Designing a minibinder against a stress-response A/B barrel protein

The target is a stress-response A/B barrel domain-containing protein from Clostridia.

Target sequence: MIKHISMFRLSQSTDEPEQTEKLLFVKTQLEALPKEIDFIKESFVGTALFDVPSVSPPLLSFCDLVQILTFDTAEAAAAYPPHPAHLSLSKICSPLLSEIASIDFEI

Starting binder sequence: SKVRITNMYFFRFGGGEEEEVEVEELEEDDPESELKILQLLLNFESTMVQMLRQMAENGEDFSEFLRDFLDFSDVFGMTPDEIREKIEELEKQ

Folding the sequences together gives this model.
Amino acid sequence: MIKHISMFRLSQSTDEPEQTEKLLFVKTQLEALPKEIDFIKESFVGTALFDVPSVSPPLLSFCDLVQILTFDTAEAAAAYPPHPAHLSLSKICSPLLSEIASIDFEI
Amino acid sequence: SKVRITNMYFFRFGGGEEEEVEVEELEEDDPESELKILQLLLNFESTMVQMLRQMAENGEDFSEFLRDFLDFSDVFGMTPDEIREKIEELEKQ
């Protein structure tokens, strides 16, 4: 079983309503993926609030969103990045993001 | 059961190049790659701890997220402090 964890940082906006709109839009897109990709077995999307104390401010730090996907096999996990629904999401969301980090691990 | 990292990516947009780091390439003794990976692991672990705090404080159900955090934390067997110490060692080179 493979867990895929992604952390997303939104591009910075000076306007708080615009920043909230970006957050909700990206969250909605991520939450919709299991409906279009049938080999996603479990999906979680969570939002981070800025008023939570940080342990450290590293250069690649803080995300706005965390996604956790579950795949049954390594083959399924490898099929996810090139899947058309994932590519479409990436194309729509990449202008709203400044950083993405992800890790896959087997359990 | 064993926990194994099979892939790791980092992408930065806007004025910079996208970077992709695969865990399998870490074994080549490249100090710059090792430093970047430790920084990413520290970010993952620190962010997940803060998400757990936030969910607990907000009364959200965090049971599935906690399970996934515990599975993740077993991957390297390093605490955030241990990761920071290793980063500091590499930066002195």

All structures and binding effects described here are computed predictions, and none is an experimental measurement.

The first variant makes two changes to the binder, Y9V in its first strand and Q54R in its first helix, and is expected to hurt binding. Position 9 keeps its backbone hydrogen bond to target S102. Q54 hydrogen-bonds to the backbone of target T47 and L49, whereas arginine rests against target F50, so those lost bonds may be the cost.

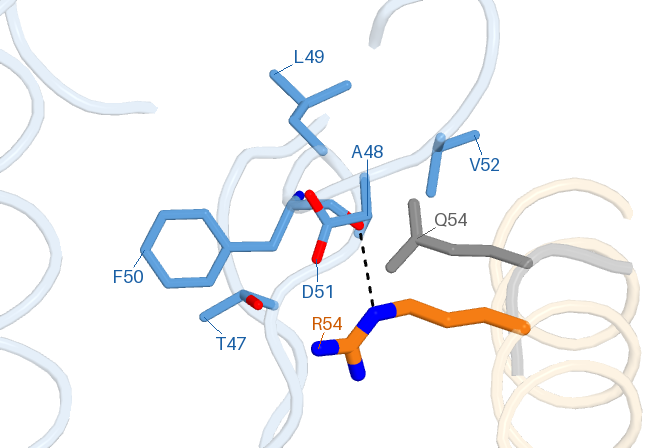
Q54R beside target T47, L49 and F50, with the old side chain in gray, the new one in orange and target residues in blue. Dashes in these pictures mark polar contacts in a single prediction; the description keeps to bonds found in a majority of the models.

Pairing N58V with V75Y is also expected to hurt. Position 58 has no lasting target contact either way. In the second helix, Y75 keeps valine's contact with target F105 and adds I107, but binder M51 loses target A48 and binder F72 loses target I103.

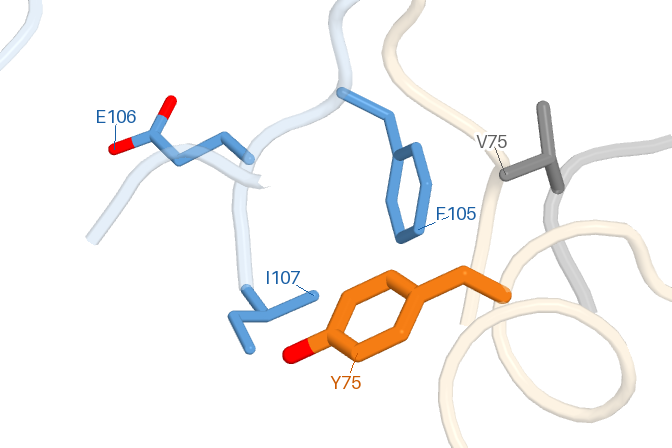
V75Y next to target F105, E106 and I107.

I5V with Y9W, both in the strand, is expected to make little difference. Valine still meets target I103, and tryptophan leans on target S102 while keeping the backbone bond, which needs no particular side chain. The starting design remains the running best.

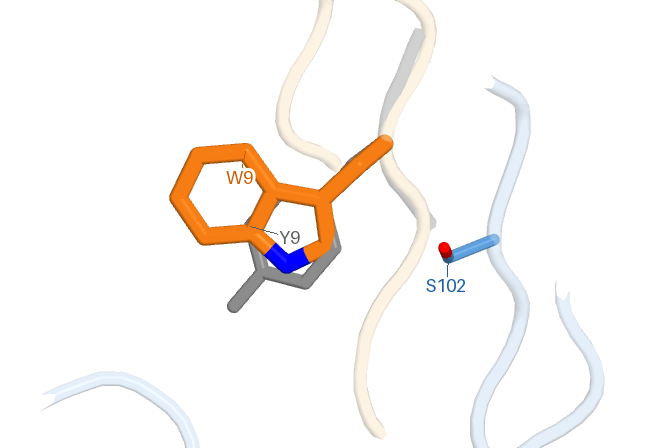
Y9W next to target S102.

M8R in the strand and G77P in a loop are expected to help, and this variant becomes the running best. M8 lies against target I103, but R8 forms a backbone hydrogen bond with target I100 as the strand slides along by two residues. Binder R4 switches its backbone pairing from target E106 to D104, and binder T6 from target D104 to S102. Position 77 makes no steady contact. The new alignment may explain the gain, though neither change can be credited alone.

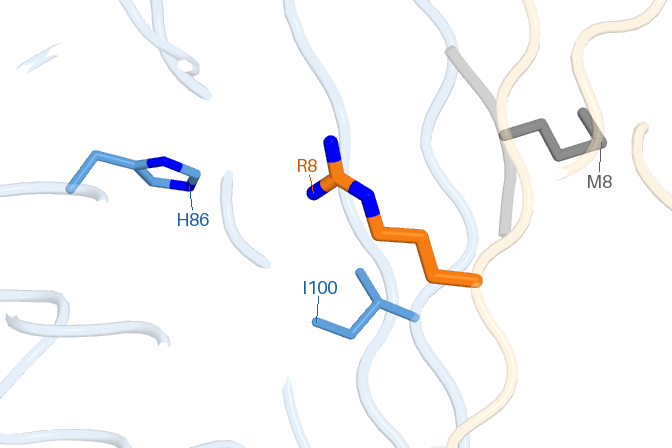
M8R with target H86 and I100, the old binder overlaid on the new pose.

On this new background, F10L with F76G is expected to hurt badly, and the binder can no longer be placed reliably. In the running best, the strand's F10 nestles among target S94 and L97 through I100, while loop residue F76 covers target I103 and F105. Shrinking both rings probably removes too much hydrophobic packing.

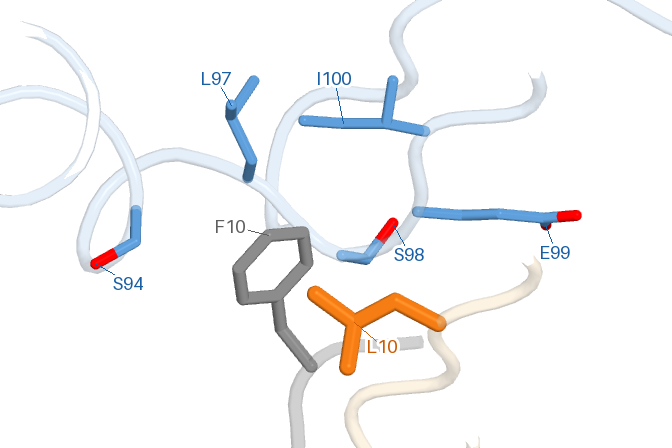
F10L overlaid on the earlier pose, with target S94 and L97 through I100.

The binder changes F44Q and F65Y are likewise expected to hurt greatly, leaving no dependable bound structure. From the first helix, binder F44 sits on target I5, M7 and A101 through I103, while binder F65 meets target F44 and I68. Both changes bring polar groups to largely greasy surfaces, a plausible mismatch.

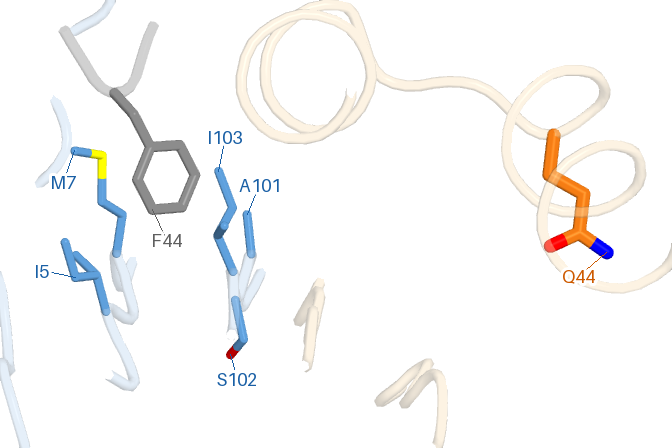
Binder F44Q overlaid on the earlier pose, with target I5, M7 and I103.

Combining binder I5M, F44Y and F72A is expected to hurt severely, again with no trustworthy placement. Beforehand, binder I5 touches target I103, and binder F72 touches target I5 and F105. Alanine removes a ring while Y44 adds a hydroxyl to the same hydrophobic patch, so several causes are possible.

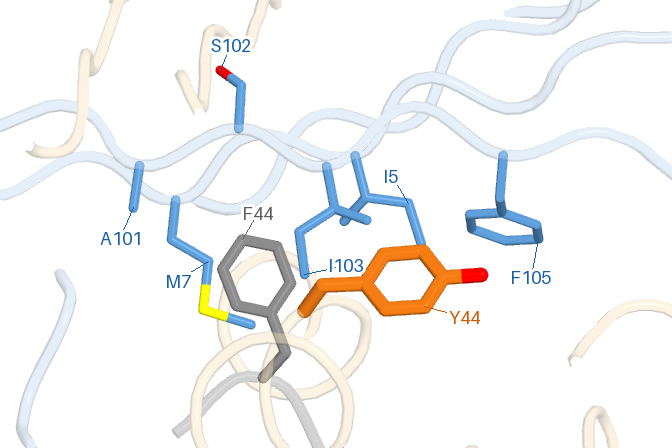
Binder F44Y overlaid on the earlier pose, with target I5, M7, I103 and F105.

Next, S46E with F76W is expected to hurt. In the first helix, E46 grazes target L59, where serine has no steady partner. W76 only brushes target I103 and loses F105, suggesting that the larger ring fits less well than phenylalanine. Binder N7 and M51 also lose target A101 and F44, respectively.

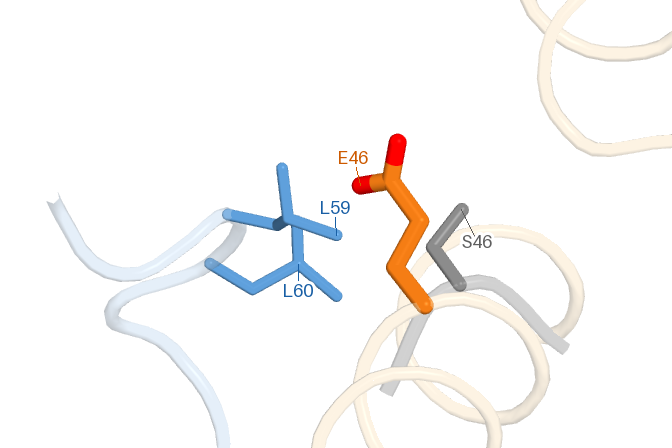
S46E near target L59 and L60.

L41F, F44H and M48Y, all in the binder's first helix, are expected to hurt heavily. In the running best, L41 skims target I103, and both binder F44 and M48 press on target I5. The variant's binding position is uncertain, but extra bulk and polarity may disrupt this hydrophobic center.

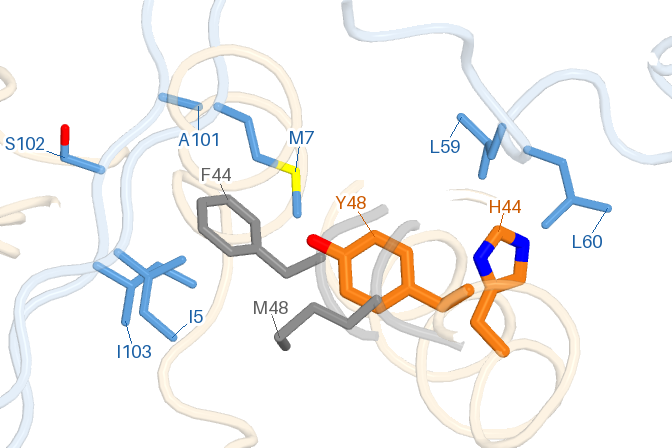
Binder F44H and M48Y overlaid on the earlier pose, with target I5, M7 and I103.

The variant with binder F44M, S46T and F65L is expected to help, and it becomes the running best. M44 keeps target I5, M7, S102 and I103 but gives up A101. L65 keeps target F44 but loses I68, and T46 has no steady contact. Elsewhere, binder D71 gains a salt bridge to target K3. Flexible, nonpolar side chains may let the helices settle better, though no single change is isolated.

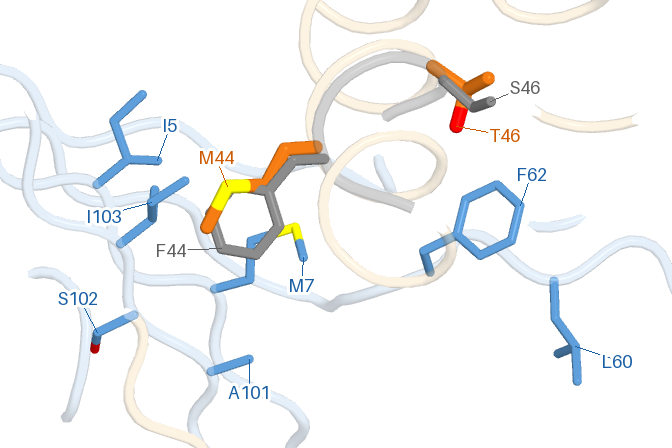
Binder F44M and S46T with target I5, M7, S102 and I103.

Against that design, E64Y with F76Y is expected to hurt substantially. In the second helix, position 64 loses its contact with target F44, while Y76 retains target F105 but loses I103. Binder I5 also parts from target I103. New hydrogen bonds from binder R8 and E17 to target S90 and S94 apparently cannot replace the packing.

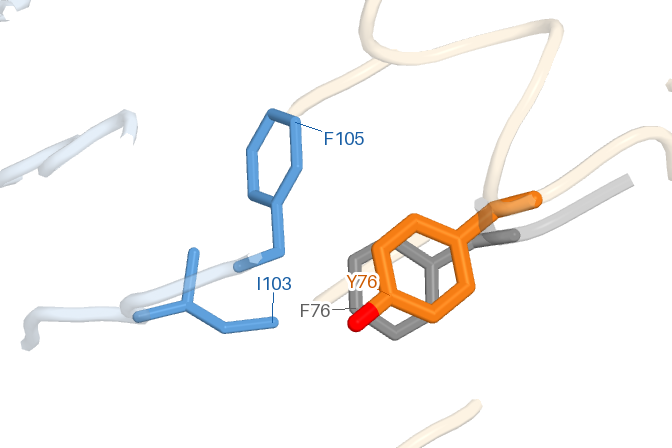
F76Y beside target I103 and F105.

Together, M51L, D71W and F76M are expected to hurt. In the first helix, position 51 trades target F44 for T47. W71 still lies against target K3 and I107 but cannot form the salt bridge, and M76 loses hold of target I103 and F105. The binder also shifts, breaking strand backbone bonds to target D104 and S102.

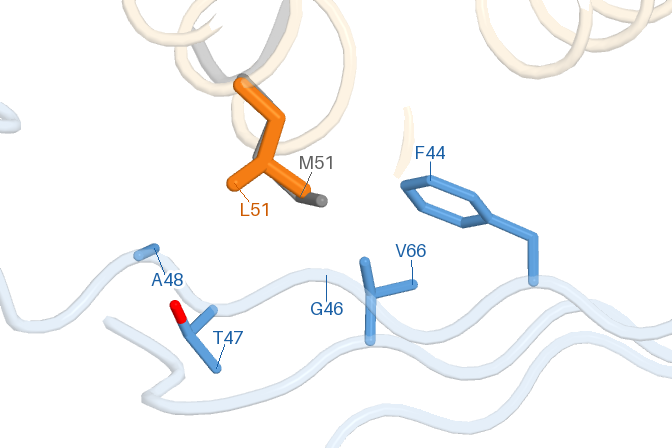
M51L with target F44, G46, T47 and V66.

N7R with Q39R is expected to leave binding about the same. In the strand, R7 exchanges firm contact with target A101 for glancing contacts around it. In the first helix, R39 newly reaches target P57. The extra reach brings no clear benefit, and neither change is kept.

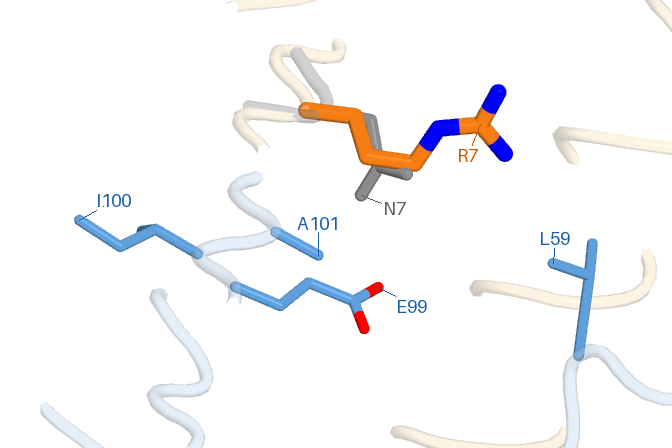
N7R near target L59, E99, I100 and A101.

A variant carrying Y9D and M51G is expected to hurt sharply, with no reliable bound arrangement. Y9 rests on target E99, which aspartate could repel. M51 covers target F44, G46 and V66, and glycine both removes that cover and tends to destabilize helices.

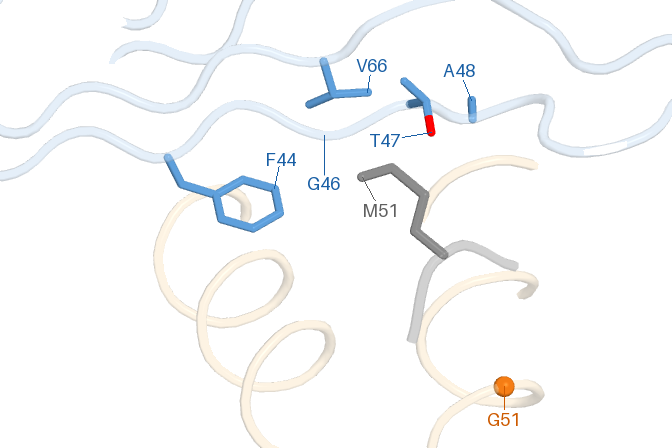
M51G overlaid on the earlier pose, with target F44, G46 and V66.

Little effect is expected from Y9T, R12W and L40V. T9 only skims target S98 and E99, while V40 sits more firmly on target A101 than leucine does. In the loop after the strand, W12 gives up hydrogen bonds to target S11 and P95 and lies against S94 and P95. The trades may cancel out.

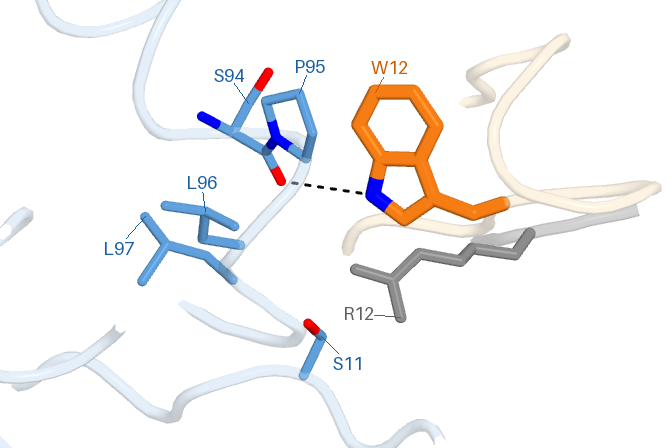
R12W with target S11, S94 and P95.

Binder N43D and F62Y are expected to neither help nor hurt. In the first helix, D43 keeps target M7 but loses target F62. The binder's own position 62, in a loop, has no steady contact with either ring.

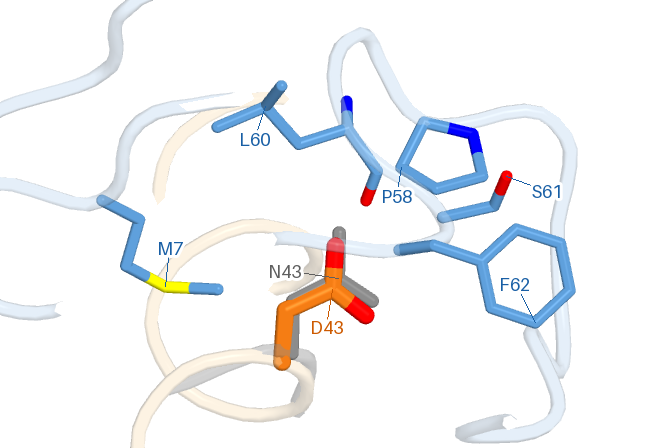
N43D beside target M7 and F62.

K2N, Y9F and M44Y are expected to hurt as a set. Near the binder's start, N2 gains a backbone bond to target E106, and F9 keeps target E99. Y44 holds target I5 and M7 but loses S102 and I103, while binder M48 moves from target I5 to I68. This fits the idea that position 44 tolerates polar groups poorly.

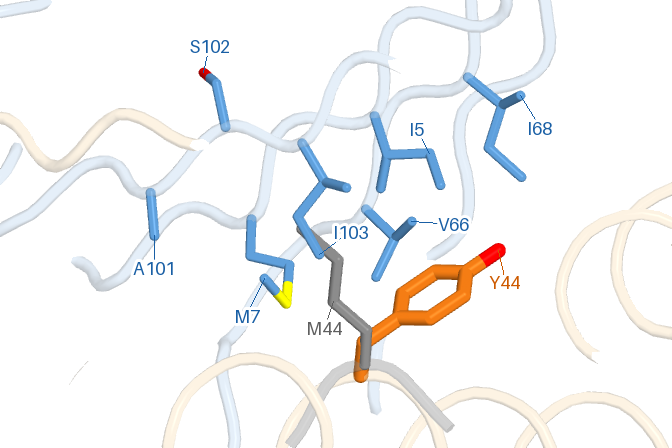
M44Y with target I5, M7, S102 and I103.

With R12V and V75Y, binding is expected to stay roughly level. V12 loses arginine's contacts with target S11 and P95, while Y75 keeps target F105 and adds E106. The hydrogen bonds from R12 look dispensable, unless the tyrosine is compensating.

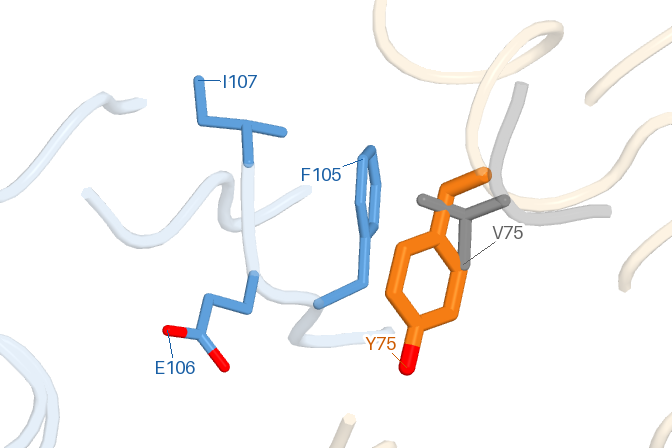
V75Y alongside target F105, E106 and I107.

R8E, E19F and E64D are expected to be about neutral. Despite the charge reversal, position 8 keeps its backbone bond to target I100, suggesting that its main chain matters more than its charge. Loop residue F19 picks up target P95, while the shorter D64 loses target F44.

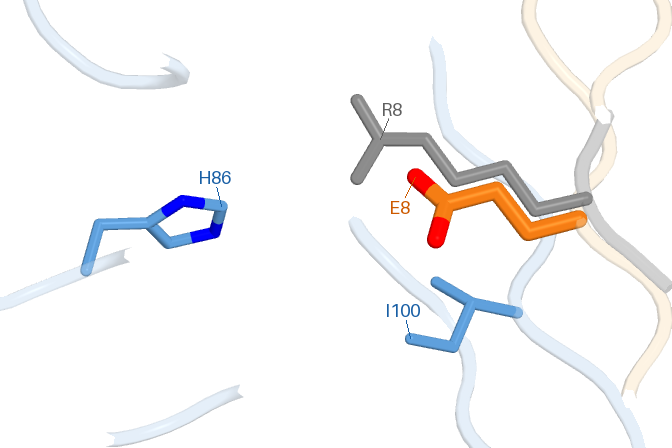
R8E near target H86 and I100.

The best design overall carries M8R, G77P, F44M, S46T and F65L. It is predicted to bind far better than the starting design, with a confidently modelled interface.

Final binder sequence: SKVRITNRYFFRFGGGEEEEVEVEELEEDDPESELKILQLLLNMETTMVQMLRQMAENGEDFSELLRDFLDFSDVFPMTPDEIREKIEELEKQ

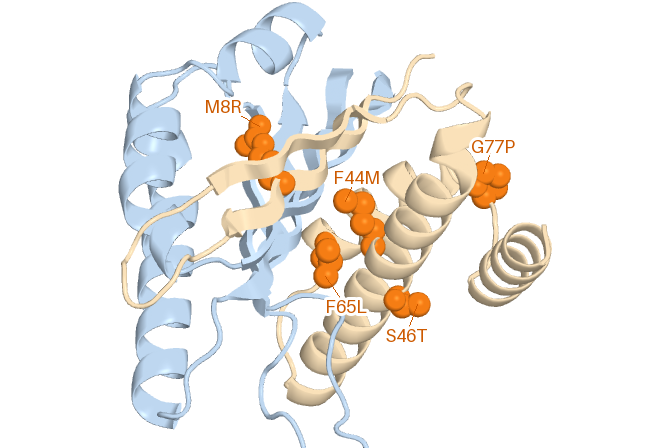
The final complex, with the target in pale blue, the binder in pale orange and side chains that differ from the start as orange spheres.

The predictions favor a binder whose strand pairs with the target's, joining binder positions 4, 6, 8 and 10 to the backbone of target D104, S102, I100 and S98. Side chains at binder positions 7 to 9 and 12 have some freedom, while phenylalanine at 10 fills the site by target S94, L97 and I100.

Beside the strand, they favor nonpolar packing: binder M44 and M48 over target I5, binder M51 and L65 against target F44, and binder F72 and F76 around target F105, with F76 also reaching target I103. At the edge, binder D68 and D71 supply negative charges for target K3.

The predictions argue against glutamine, histidine or tyrosine at binder position 44, against replacing F76 or M51, and against cutting large interface residues down to glycine or alanine. Each of these changes comes with others, so the lessons rest on recurring patterns. Extra contacts at the rim tend to bring little, and the favored design keeps both its strand pairing and its hydrophobic center intact.